# Designing a nanobody against an IS110 family transposase

The target is an IS110 family transposase from Hyphomicrobiales, possibly a single domain of it: MPRTSPSRLARDLTPVHSHAAAVDIGATMHVAAVSPRCDPEPVRTFGTFTGDLQRLADWFEPCRVATVALEATGVSWIPLYEVLTQRGFAVS

The starting binder is a nanobody (VHH) of 116 residues: QVQLVESGGGLVQPRGSLRLSCAASGFTSSILLMSWYRQAPGKEREMVSTIRLTGRYTNYSDSVKGRFTISRDNAKNTVYLHMNSLKPEDTAVYYCNAVTRNSNPWGQGTQVTVSS

Folding the sequences together gives this model.
């Protein structure tokens, strides 16, 4: 039997998940996602220069993001980690 | 667990000022951010302001920018909403909310009424 509708799955996200964001770290760009409850366009792509990383963090603030999961290989995550922790996000 | 108790609401004249308090108790070291929301009769609850407790970031809805200020006193585990230049449309029940690593508690609310 199929599971309940996708809207019910979205409602089953805990309030903690609603304040969680994720970033897929790339060498030339980052793909960041917030809860769909926070933004009707919940997935955005950002560049890797400092101004881009600040704009990414600026997007997370009105979404009330509290925790951020970074997915990366190598060391390309370090500048974003530094920006996010400096601004008070809990990064894992 | 974290418990939130609001206080400081009341009746105030237009263009007046008021300070709301949200006292947090329990496992307060788990709190990552705190917010004020409000709900006027017949309207949806809306975010007013948010403060991030580790990084000092603050955010405000457009309707309150320049008039309201959110602040915190970590020693008292208390967040304040300083409301200035109050308007009748600010009349609402104001709720405190926190996001912790594993929960999203709400306070019971405090009434603010702005009338001449």
């Amino acid at each position: 039997m199929p599971r309940t509708s996708p809207s019910r799955l979205a409602r089953d996200l805990t309030p903690v998940h609603s304040h969680a964001a994720a970033v897929d770290i790339g060498a030339t760009m980052h793909v960041a996602a917030v809860s769909p409850r926070c933004d009707p366009e919940p997935v955005r792509t950002f560049g890797t220069f400092t101004g881009d990383l600040q704009r990414l963090a600026d997007w997370f603030e009105p979404c009330r993001v509290a925790t951020v999961a970074l997915e990366a290989t190598g060391v390309s995550w370090i500048p974003l980690y530094e920006v996010l922790t400096q601004r008070g996000f809990a990064v894992s | 667990q974290v418990q939130l108790v609001e206080s400081g609401g009341g009746l105030v004249q237009p263009r007046g000022s008021l300070r709301l308090s949200c006292a947090a108790s329990g496992f307060t070291s788990s709190i990552l951010l705190m917010s004020w929301y409000r709900q006027a009769p017949g309207k949806e609850r809306e975010m007013v302001s948010t403060i991030r407790l580790t990084g000092r970031y603050t955010n405000y809805s457009d309707s309150v920018k320049g008039r309201f200020t959110i602040s915190r006193d970590n020693a008292k585990n208390t967040v304040y909403l300083h409301m200035n230049s109050l308007k009748p449309e600010d009349t609402a029940v104001y709720y405190c909310n926190a996001v912790t690593r594993n929960s999203n508690p709400w306070g019971q609310g405090t009434q603010v009424t702005v009338s001449s």

Residues are numbered sequentially along each chain, not by an antibody scheme. The site on the target comprises loop residues Ser18, His19, Arg64 to Ala66, Gly88 and Phe89, helical residues Glu61 and Thr85 to Arg87, and strand residues Thr67 and Ala90. At the start, the binder's CDR1 lies against target Arg64, Ala66 and Ala90, CDR2 spans Glu61 to the Gly88 loop, and CDR3 reaches His19 and Arg64. Framework Tyr37 of the binder also hydrogen-bonds to target Arg64.

Every effect reported here rests on a predicted complex, so structures and outcomes are computed rather than measured. Each round makes substitutions in the template, the best design so far, and is compared with it.

1. Changing asparagine 97 to histidine and serine 103 to threonine, both in CDR3, gives a binder predicted to be looser than the template. Asn97 hydrogen-bonds to target Arg64, while Ser103 has no regular partner. The variant cannot be placed reliably. A histidine ring may fit poorly where the small amide sits, but the two effects cannot be separated.

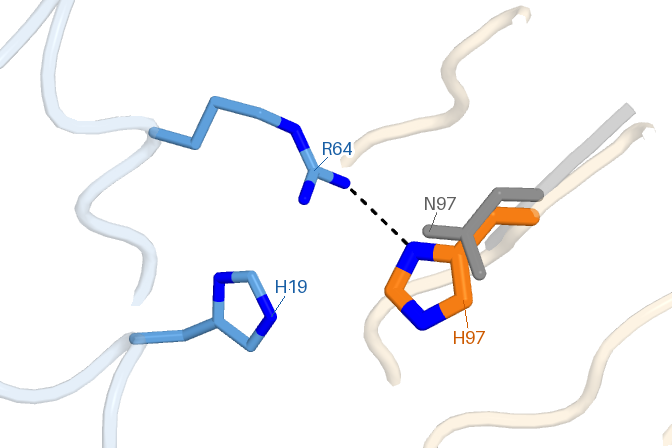
Asparagine 97 to histidine near target His19 and Arg64, with the old side chain gray, the new one orange and target residues blue. These views use one predicted model apiece and draw its polar contacts as dashes; a bond that most other predictions lack is treated as absent in the text.

2. With leucine 32 to asparagine in CDR1 and tyrosine 57 to histidine in CDR2, the binder is expected to bind worse. Leu32 rests on target Ala66 and Ala90, and Tyr57 on target Glu61. The variant's position is uncertain. A polar amide is plausibly a poor partner for two methyl groups, though the histidine may also contribute.

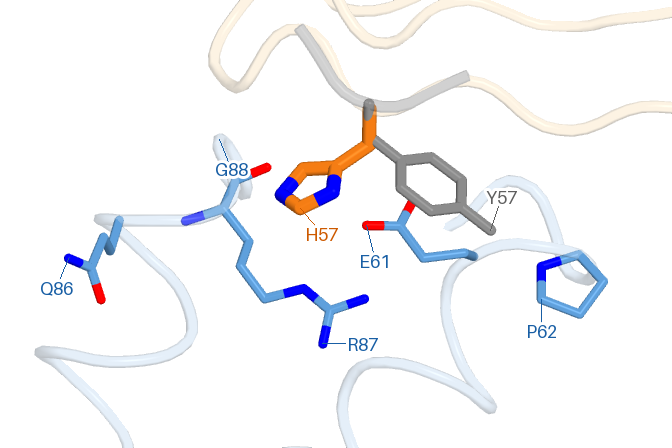
Tyrosine 57 to histidine, overlaid on the earlier pose, with target Glu61, Pro62 and Gln86 to Gly88.

3. Introduce leucine 32 to tyrosine alone and what you get is a predicted decline in binding. No dependable pose emerges, so there are no new contacts to set against leucine's packing on target Ala66 and Ala90. In this template, the larger ring may be hard to accommodate.

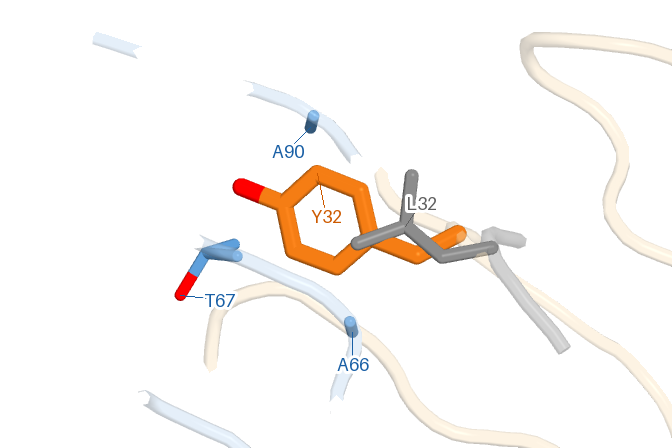
Leucine 32 to tyrosine beside target Ala66, Thr67 and Ala90.

4. Once leucine 33 to isoleucine (CDR1), threonine 54 to isoleucine (CDR2) and asparagine 104 to glutamate (CDR3) are introduced, the binder becomes tighter in the model. Ile33 keeps the contact with target Ala66 but gives up Arg64. Position 54 trades a hydrogen bond to the target's Gly88 backbone for nonpolar packing on Ala90. Glu104 retains the hydrogen bond to target His19 and adds a salt bridge to Arg64, and binder Tyr57 gains contact with target Arg87. The new charge pair is an attractive explanation, but this round cannot apportion credit. All three substitutions enter the template.

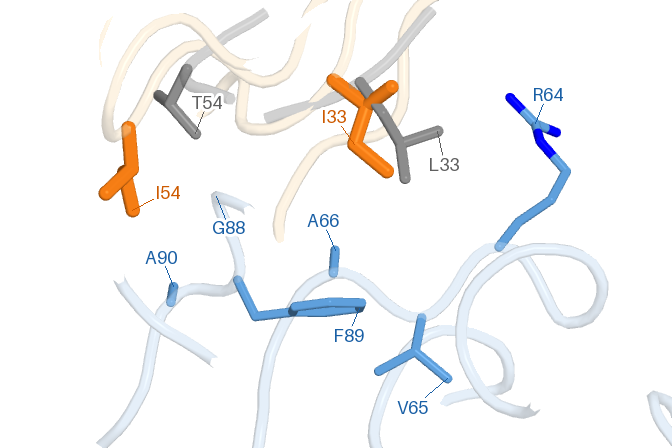
Leucine 33 to isoleucine and threonine 54 to isoleucine, with target Arg64 to Ala66 and Gly88 to Ala90.

5. Glutamate 104 to proline makes the binder far looser by prediction. The variant finds no clear placement. Proline can reproduce neither glutamate's hydrogen bond to target His19 nor its salt bridge to Arg64, and its ring may also strain the CDR3 backbone.

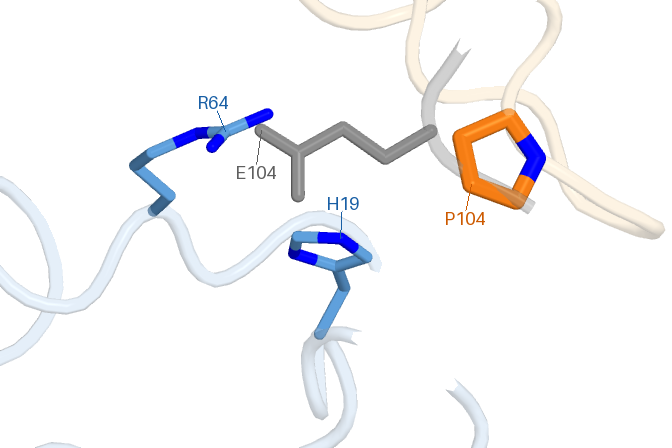
Glutamate 104 to proline near target His19 and Arg64.

6. With isoleucine 54 to aspartate and glutamate 104 to aspartate, the modelled binder holds the target less well. Asp54 touches target Gly88 instead of Ala90. Asp104 still bonds to target His19 but lacks the salt bridge to Arg64, perhaps because it is one carbon shorter. The pose shifts: binder Ile33 and Ser35 pick up target Arg64, but binder Arg52 loses target Glu61 and Gly88, and binder Tyr57 leaves target Arg87. Keeping a charge does not guarantee keeping its partner.

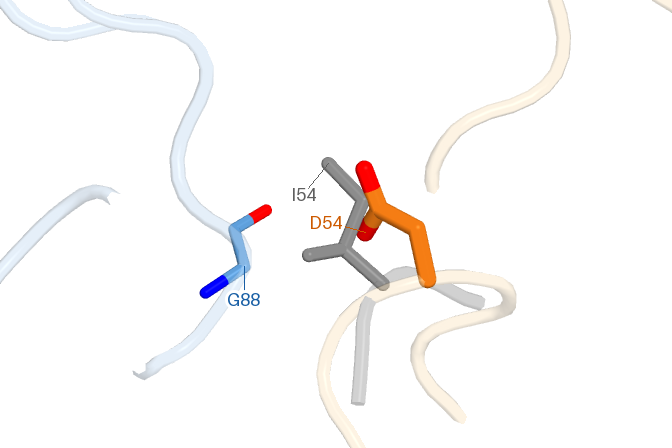
Isoleucine 54 to aspartate beside target Gly88, with the old binder overlaid on the new pose.

7. Make the CDR2 substitution arginine 52 to alanine and the result is a large predicted decline. Arg52 forms a salt bridge with target Glu61, hydrogen-bonds to the Val65 backbone, and lies against Gly88 and Phe89. A methyl group cannot span these partners, and the variant has no trustworthy pose. This single change suggests that Arg52 is an anchor.

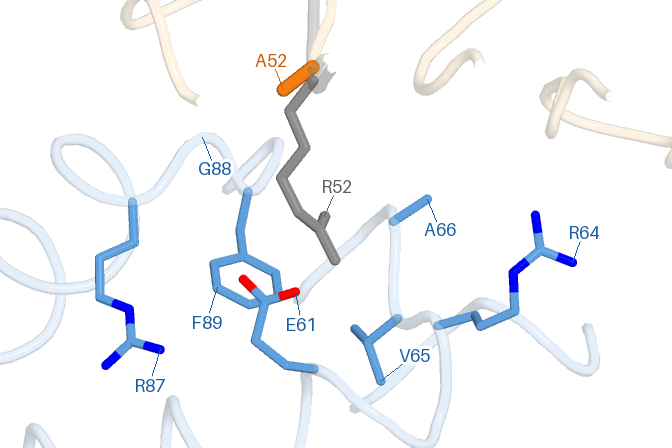
Arginine 52 to alanine, overlaid on the earlier pose, with target Glu61, Arg64 to Ala66 and Arg87 to Phe89.

8. Once CDR3 carries arginine 101 to serine and glutamate 104 to tryptophan, the binder is predicted to be much weaker. Arg101 only grazes target Thr67, whereas Glu104 engages target His19 and Arg64. The variant's placement is unresolved. Exchanging the carboxylate for a bulky neutral ring is the likelier cause, consistent with round 5.

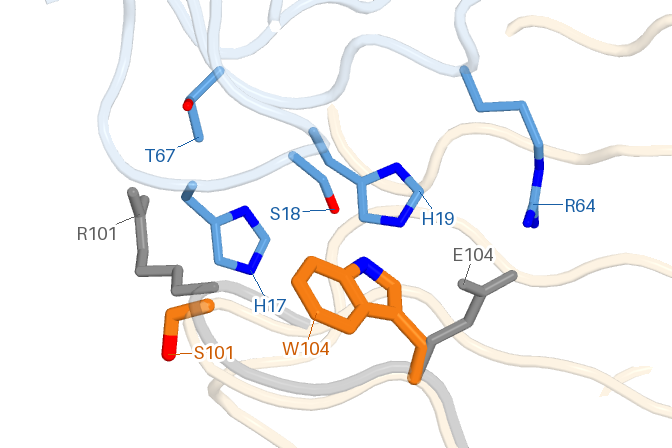
Glutamate 104 to tryptophan and arginine 101 to serine, overlaid on the earlier pose, with target His17 to His19, Arg64 and Thr67.

9. Glycine 55 to asparagine, in CDR2, yields a binder computed to be far tighter than the template. Glycine makes no lasting contact, but Asn55 hydrogen-bonds to the backbone of target Thr85 and Gln86. These lie at the end of a helix, where carbonyl groups often lack partners, so an amide donor is probably well suited. Binder Arg101 also settles against target Thr67. Asn55 is carried forward.

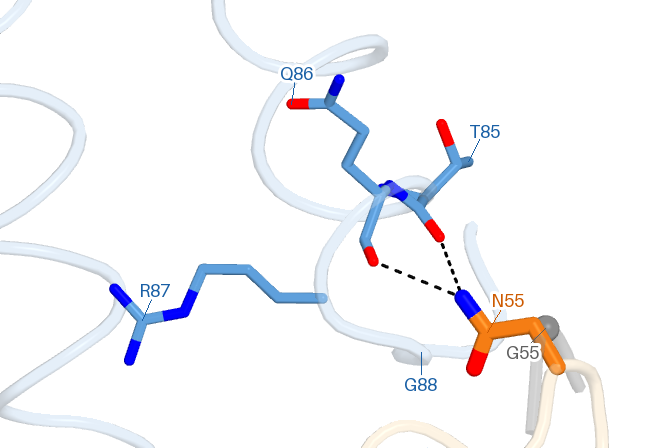
Glycine 55 to asparagine beside target Thr85 to Gly88.

10. With asparagine 55 to serine, the binder is expected to bind much worse. Serine merely brushes target Gln86 to Gly88, apparently too short to make the backbone bonds. Binder Tyr37 gains packing on target Arg64, but the binder loses Ile54's contact with target Ala90 and the hydrogen bonds from Asn59 to target Glu61 and from Asn97 to target Arg64.

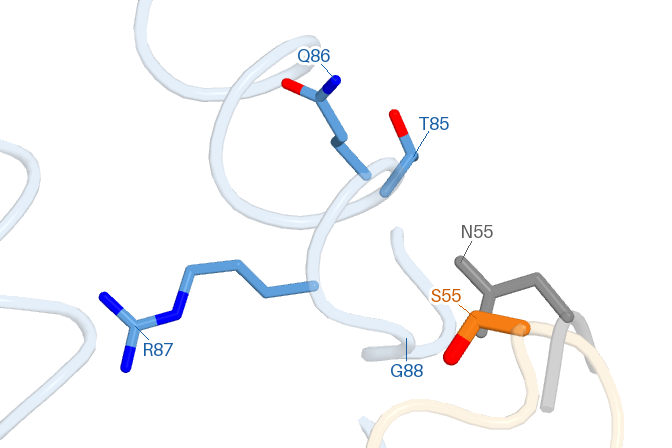
Asparagine 55 to serine beside target Thr85 to Gly88.

11. Introduce arginine 52 to isoleucine and arginine 101 to proline, and predicted binding falls steeply. No reliable complex emerges. Isoleucine offers bulk but cannot supply Arg52's bonds to target Glu61 and Val65. In this template Arg101 contacts target Thr67 and makes a backbone hydrogen bond with His17, which proline could also disturb.

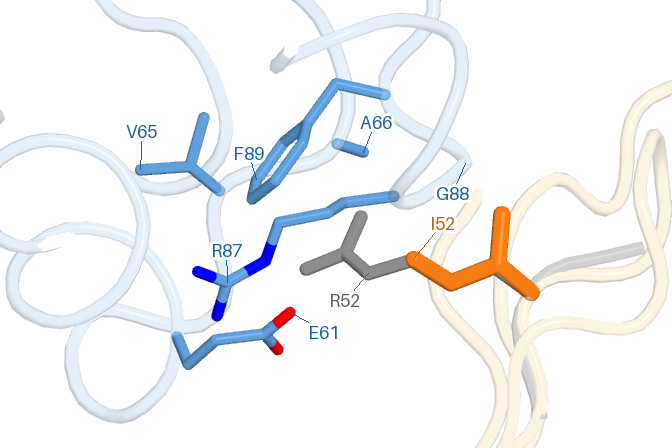
Arginine 52 to isoleucine, overlaid on the earlier pose, with target Glu61, Val65, Ala66 and Arg87 to Phe89.

12. Once isoleucine 33 to threonine, arginine 52 to lysine and arginine 101 to valine are in place, the modelled binder becomes much weaker. Thr33 loses hold of target Ala66, and Val101 exchanges target His17 and Thr67 for a glancing contact with Val16. Lys52 preserves the salt bridge to target Glu61 and the packing on Gly88 and Phe89, but bonds to the backbone of Arg87 instead of Val65. Any of these changes could contribute.

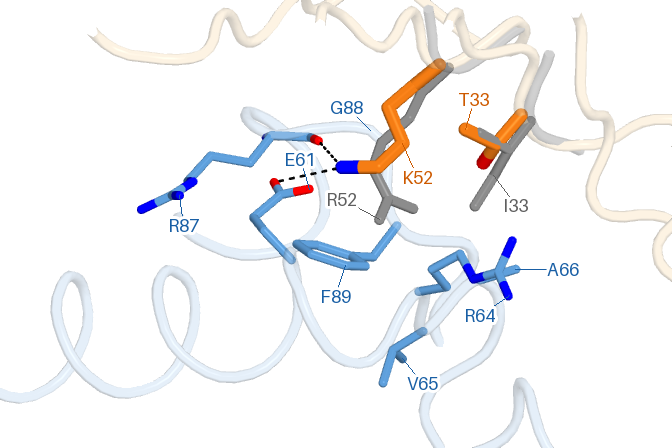
Arginine 52 to lysine and isoleucine 33 to threonine, with target Glu61, Arg64 to Ala66 and Arg87 to Phe89.

13. Isoleucine 33 to leucine with arginine 52 to serine is predicted to be far looser than the template. The variant cannot be positioned with confidence. Leucine could still cover target Ala66, but serine has neither the charge nor the reach to link target Glu61, Val65 and Phe89, making position 52 the main suspect.

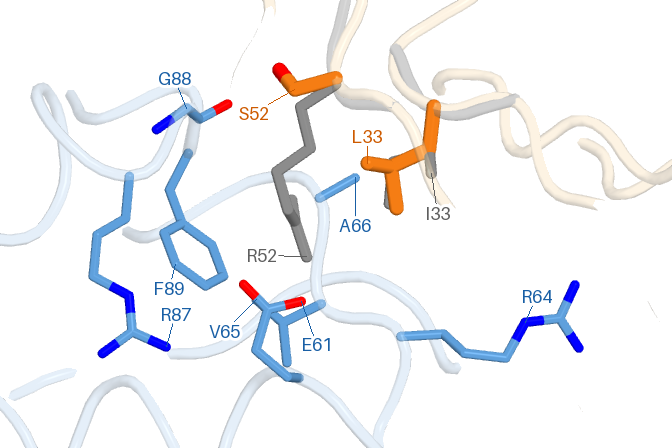
Arginine 52 to serine and isoleucine 33 to leucine, overlaid on the earlier pose, with target Glu61, Arg64 to Ala66 and Arg87 to Phe89.

14. With tyrosine 57 to asparagine, the binder is computed to bind worse. The ring's packing on target Arg87 gives way to a hydrogen bond with that residue's backbone. Binder Tyr37 gains packing on target Arg64, while binder Asn55 loses its bond to target Thr85. The new hydrogen bond seemingly does not repay what is lost.

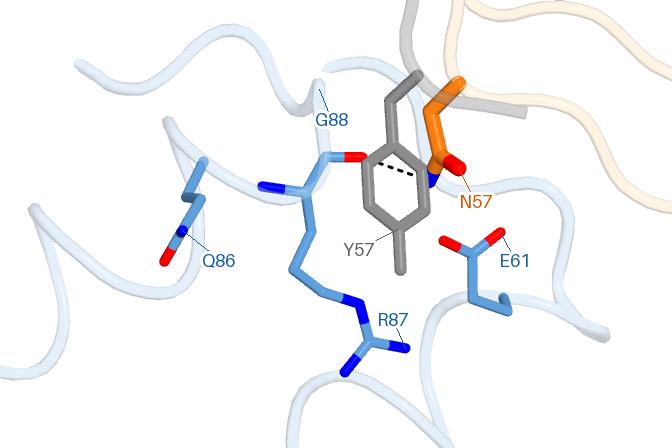
Tyrosine 57 to asparagine with target Glu61 and Gln86 to Gly88.

15. Introduce serine 35 to tyrosine in CDR1 and arginine 101 to glutamate, and you get a predicted improvement. Ser35 has no stable contact in this template, whereas Tyr35 lies against target Arg64, and aromatic rings often pair well with arginine. Glu101 gives up target His17 and Thr67, suggesting that those contacts are dispensable. Neither substitution is tested alone, and both join the template.

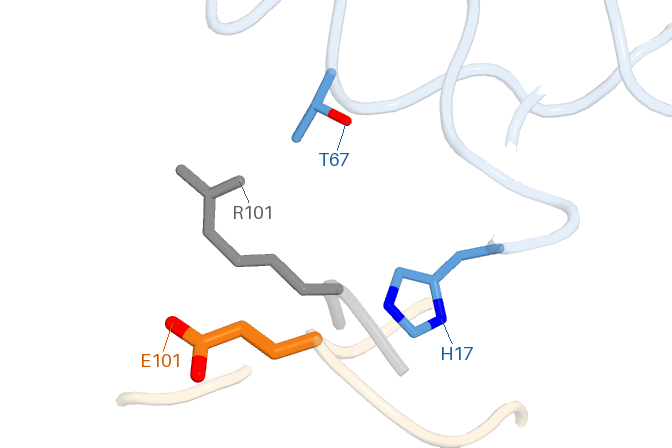
Arginine 101 to glutamate near target His17 and Thr67.

16. Once isoleucine 33 to leucine is made by itself, the binder becomes weaker in the model. Both isomers touch target Ala66, and the only contact lost is the packing of binder Glu104 on target His19. The contacts explain little here, though isoleucine's branching near the backbone may give a better fit.

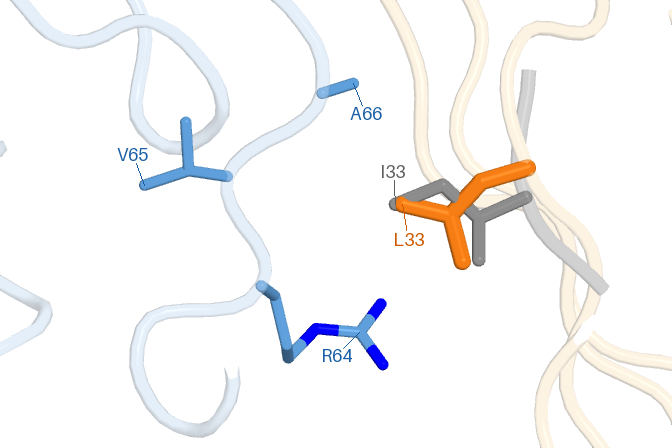
Isoleucine 33 to leucine beside target Arg64 to Ala66.

17. Three CDR2 substitutions, arginine 52 to lysine, tyrosine 57 to histidine and asparagine 59 to serine, give a much looser predicted binder. Lys52 keeps target Glu61, Gly88 and Phe89 but again misses the Val65 backbone. His57 bonds to the backbone of target Gln86 and Arg87 and rests on Arg87 and Gly88, while Ser59 loses a faint contact with target Glu61. Binder Val99 gains target Arg64, but binder Asn55 loses target Gln86 and binder Glu104 leaves target His19. Gains at one position can accompany losses across the interface.

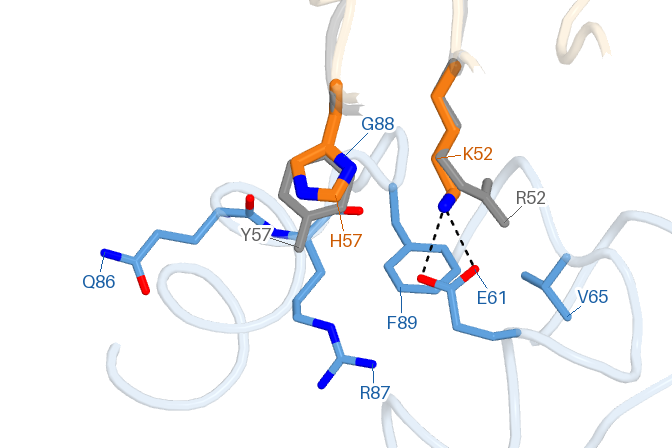
Arginine 52 to lysine and tyrosine 57 to histidine, with the old binder overlaid on the new pose and target Glu61, Val65 and Gln86 to Phe89.

18. With asparagine 55 to glutamine and asparagine 97 to tyrosine, the binder is expected to bind far worse. No convincing pose is found. Glutamine may overshoot the backbone of target Thr85 and Gln86, and tyrosine may crowd target Arg64 where Asn97 makes a hydrogen bond. Either could be responsible.

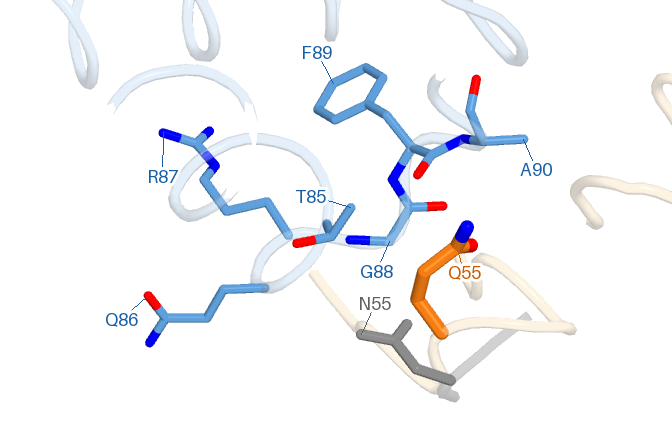
Asparagine 55 to glutamine, overlaid on the earlier pose, with target Thr85 to Ala90.

19. Introduce leucine 32 to tyrosine and asparagine 59 to arginine, and predicted binding improves. Leu32 touches only target Ala66 in this template, while Tyr32 covers Thr67 too. Arg59 turns a marginal contact with target Glu61 into packing and a salt bridge, and binder Val99 gains target Arg64. Tyr32 was unfavorable in round 3, so either its surroundings now suit it or Arg59 outweighs its cost. Both substitutions are kept.

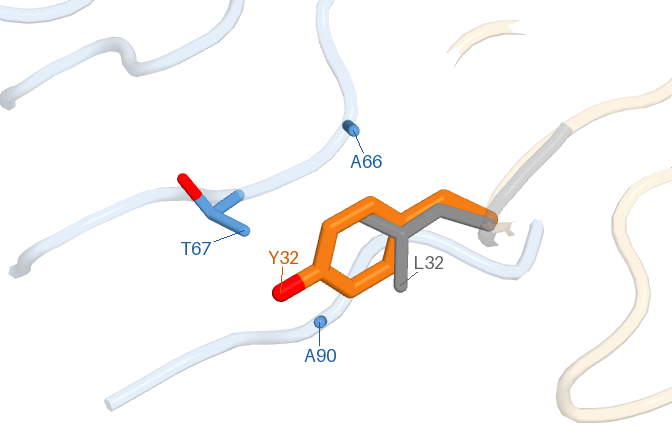
Leucine 32 to tyrosine beside target Ala66, Thr67 and Ala90.

The best design combines rounds 4, 9, 15 and 19, has a confidently modelled interface, and is predicted to bind far better than the start: QVQLVESGGGLVQPRGSLRLSCAASGFTSSIYIMYWYRQAPGKEREMVSTIRLINRYTRYSDSVKGRFTISRDNAKNTVYLHMNSLKPEDTAVYYCNAVTENSEPWGQGTQVTVSS

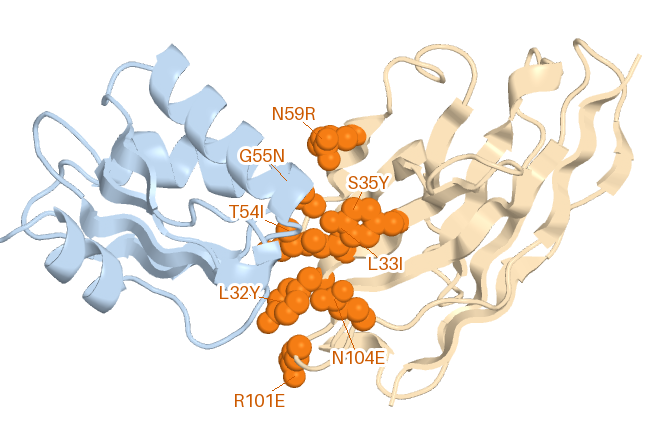
The final complex, with the target pale blue, the binder pale orange and side chains that differ from the start as orange spheres.

Against this target, the predictions most clearly favor two CDR2 residues. Arg52 links target Glu61, the Val65 backbone, Gly88 and Phe89, and Asn55 bonds to the target backbone at Thr85 and Gln86. Nearby, they favor an aromatic Tyr57 against target Arg87 and, on evidence from combined substitutions, a nonpolar Ile54 by target Gly88 and a positive Arg59 facing target Glu61.

Target Arg64 is the other hub. The favored binder surrounds it with a long acidic side chain at 104, hydrogen bonds from Asn97 and Tyr37, and packing from Tyr35 and Val99, the last also covering target His19. Target Ala66 is best met by binder Ile33, with Tyr32 alongside only in the final context.

The predictions argue against replacing binder Arg52, even with lysine, changing the length of Asn55, shrinking Tyr57, putting a ring at 97, or shortening or neutralizing Glu104, although several of these changes appear only in combination. Throughout, they favor side chains with the right reach as well as the right chemistry.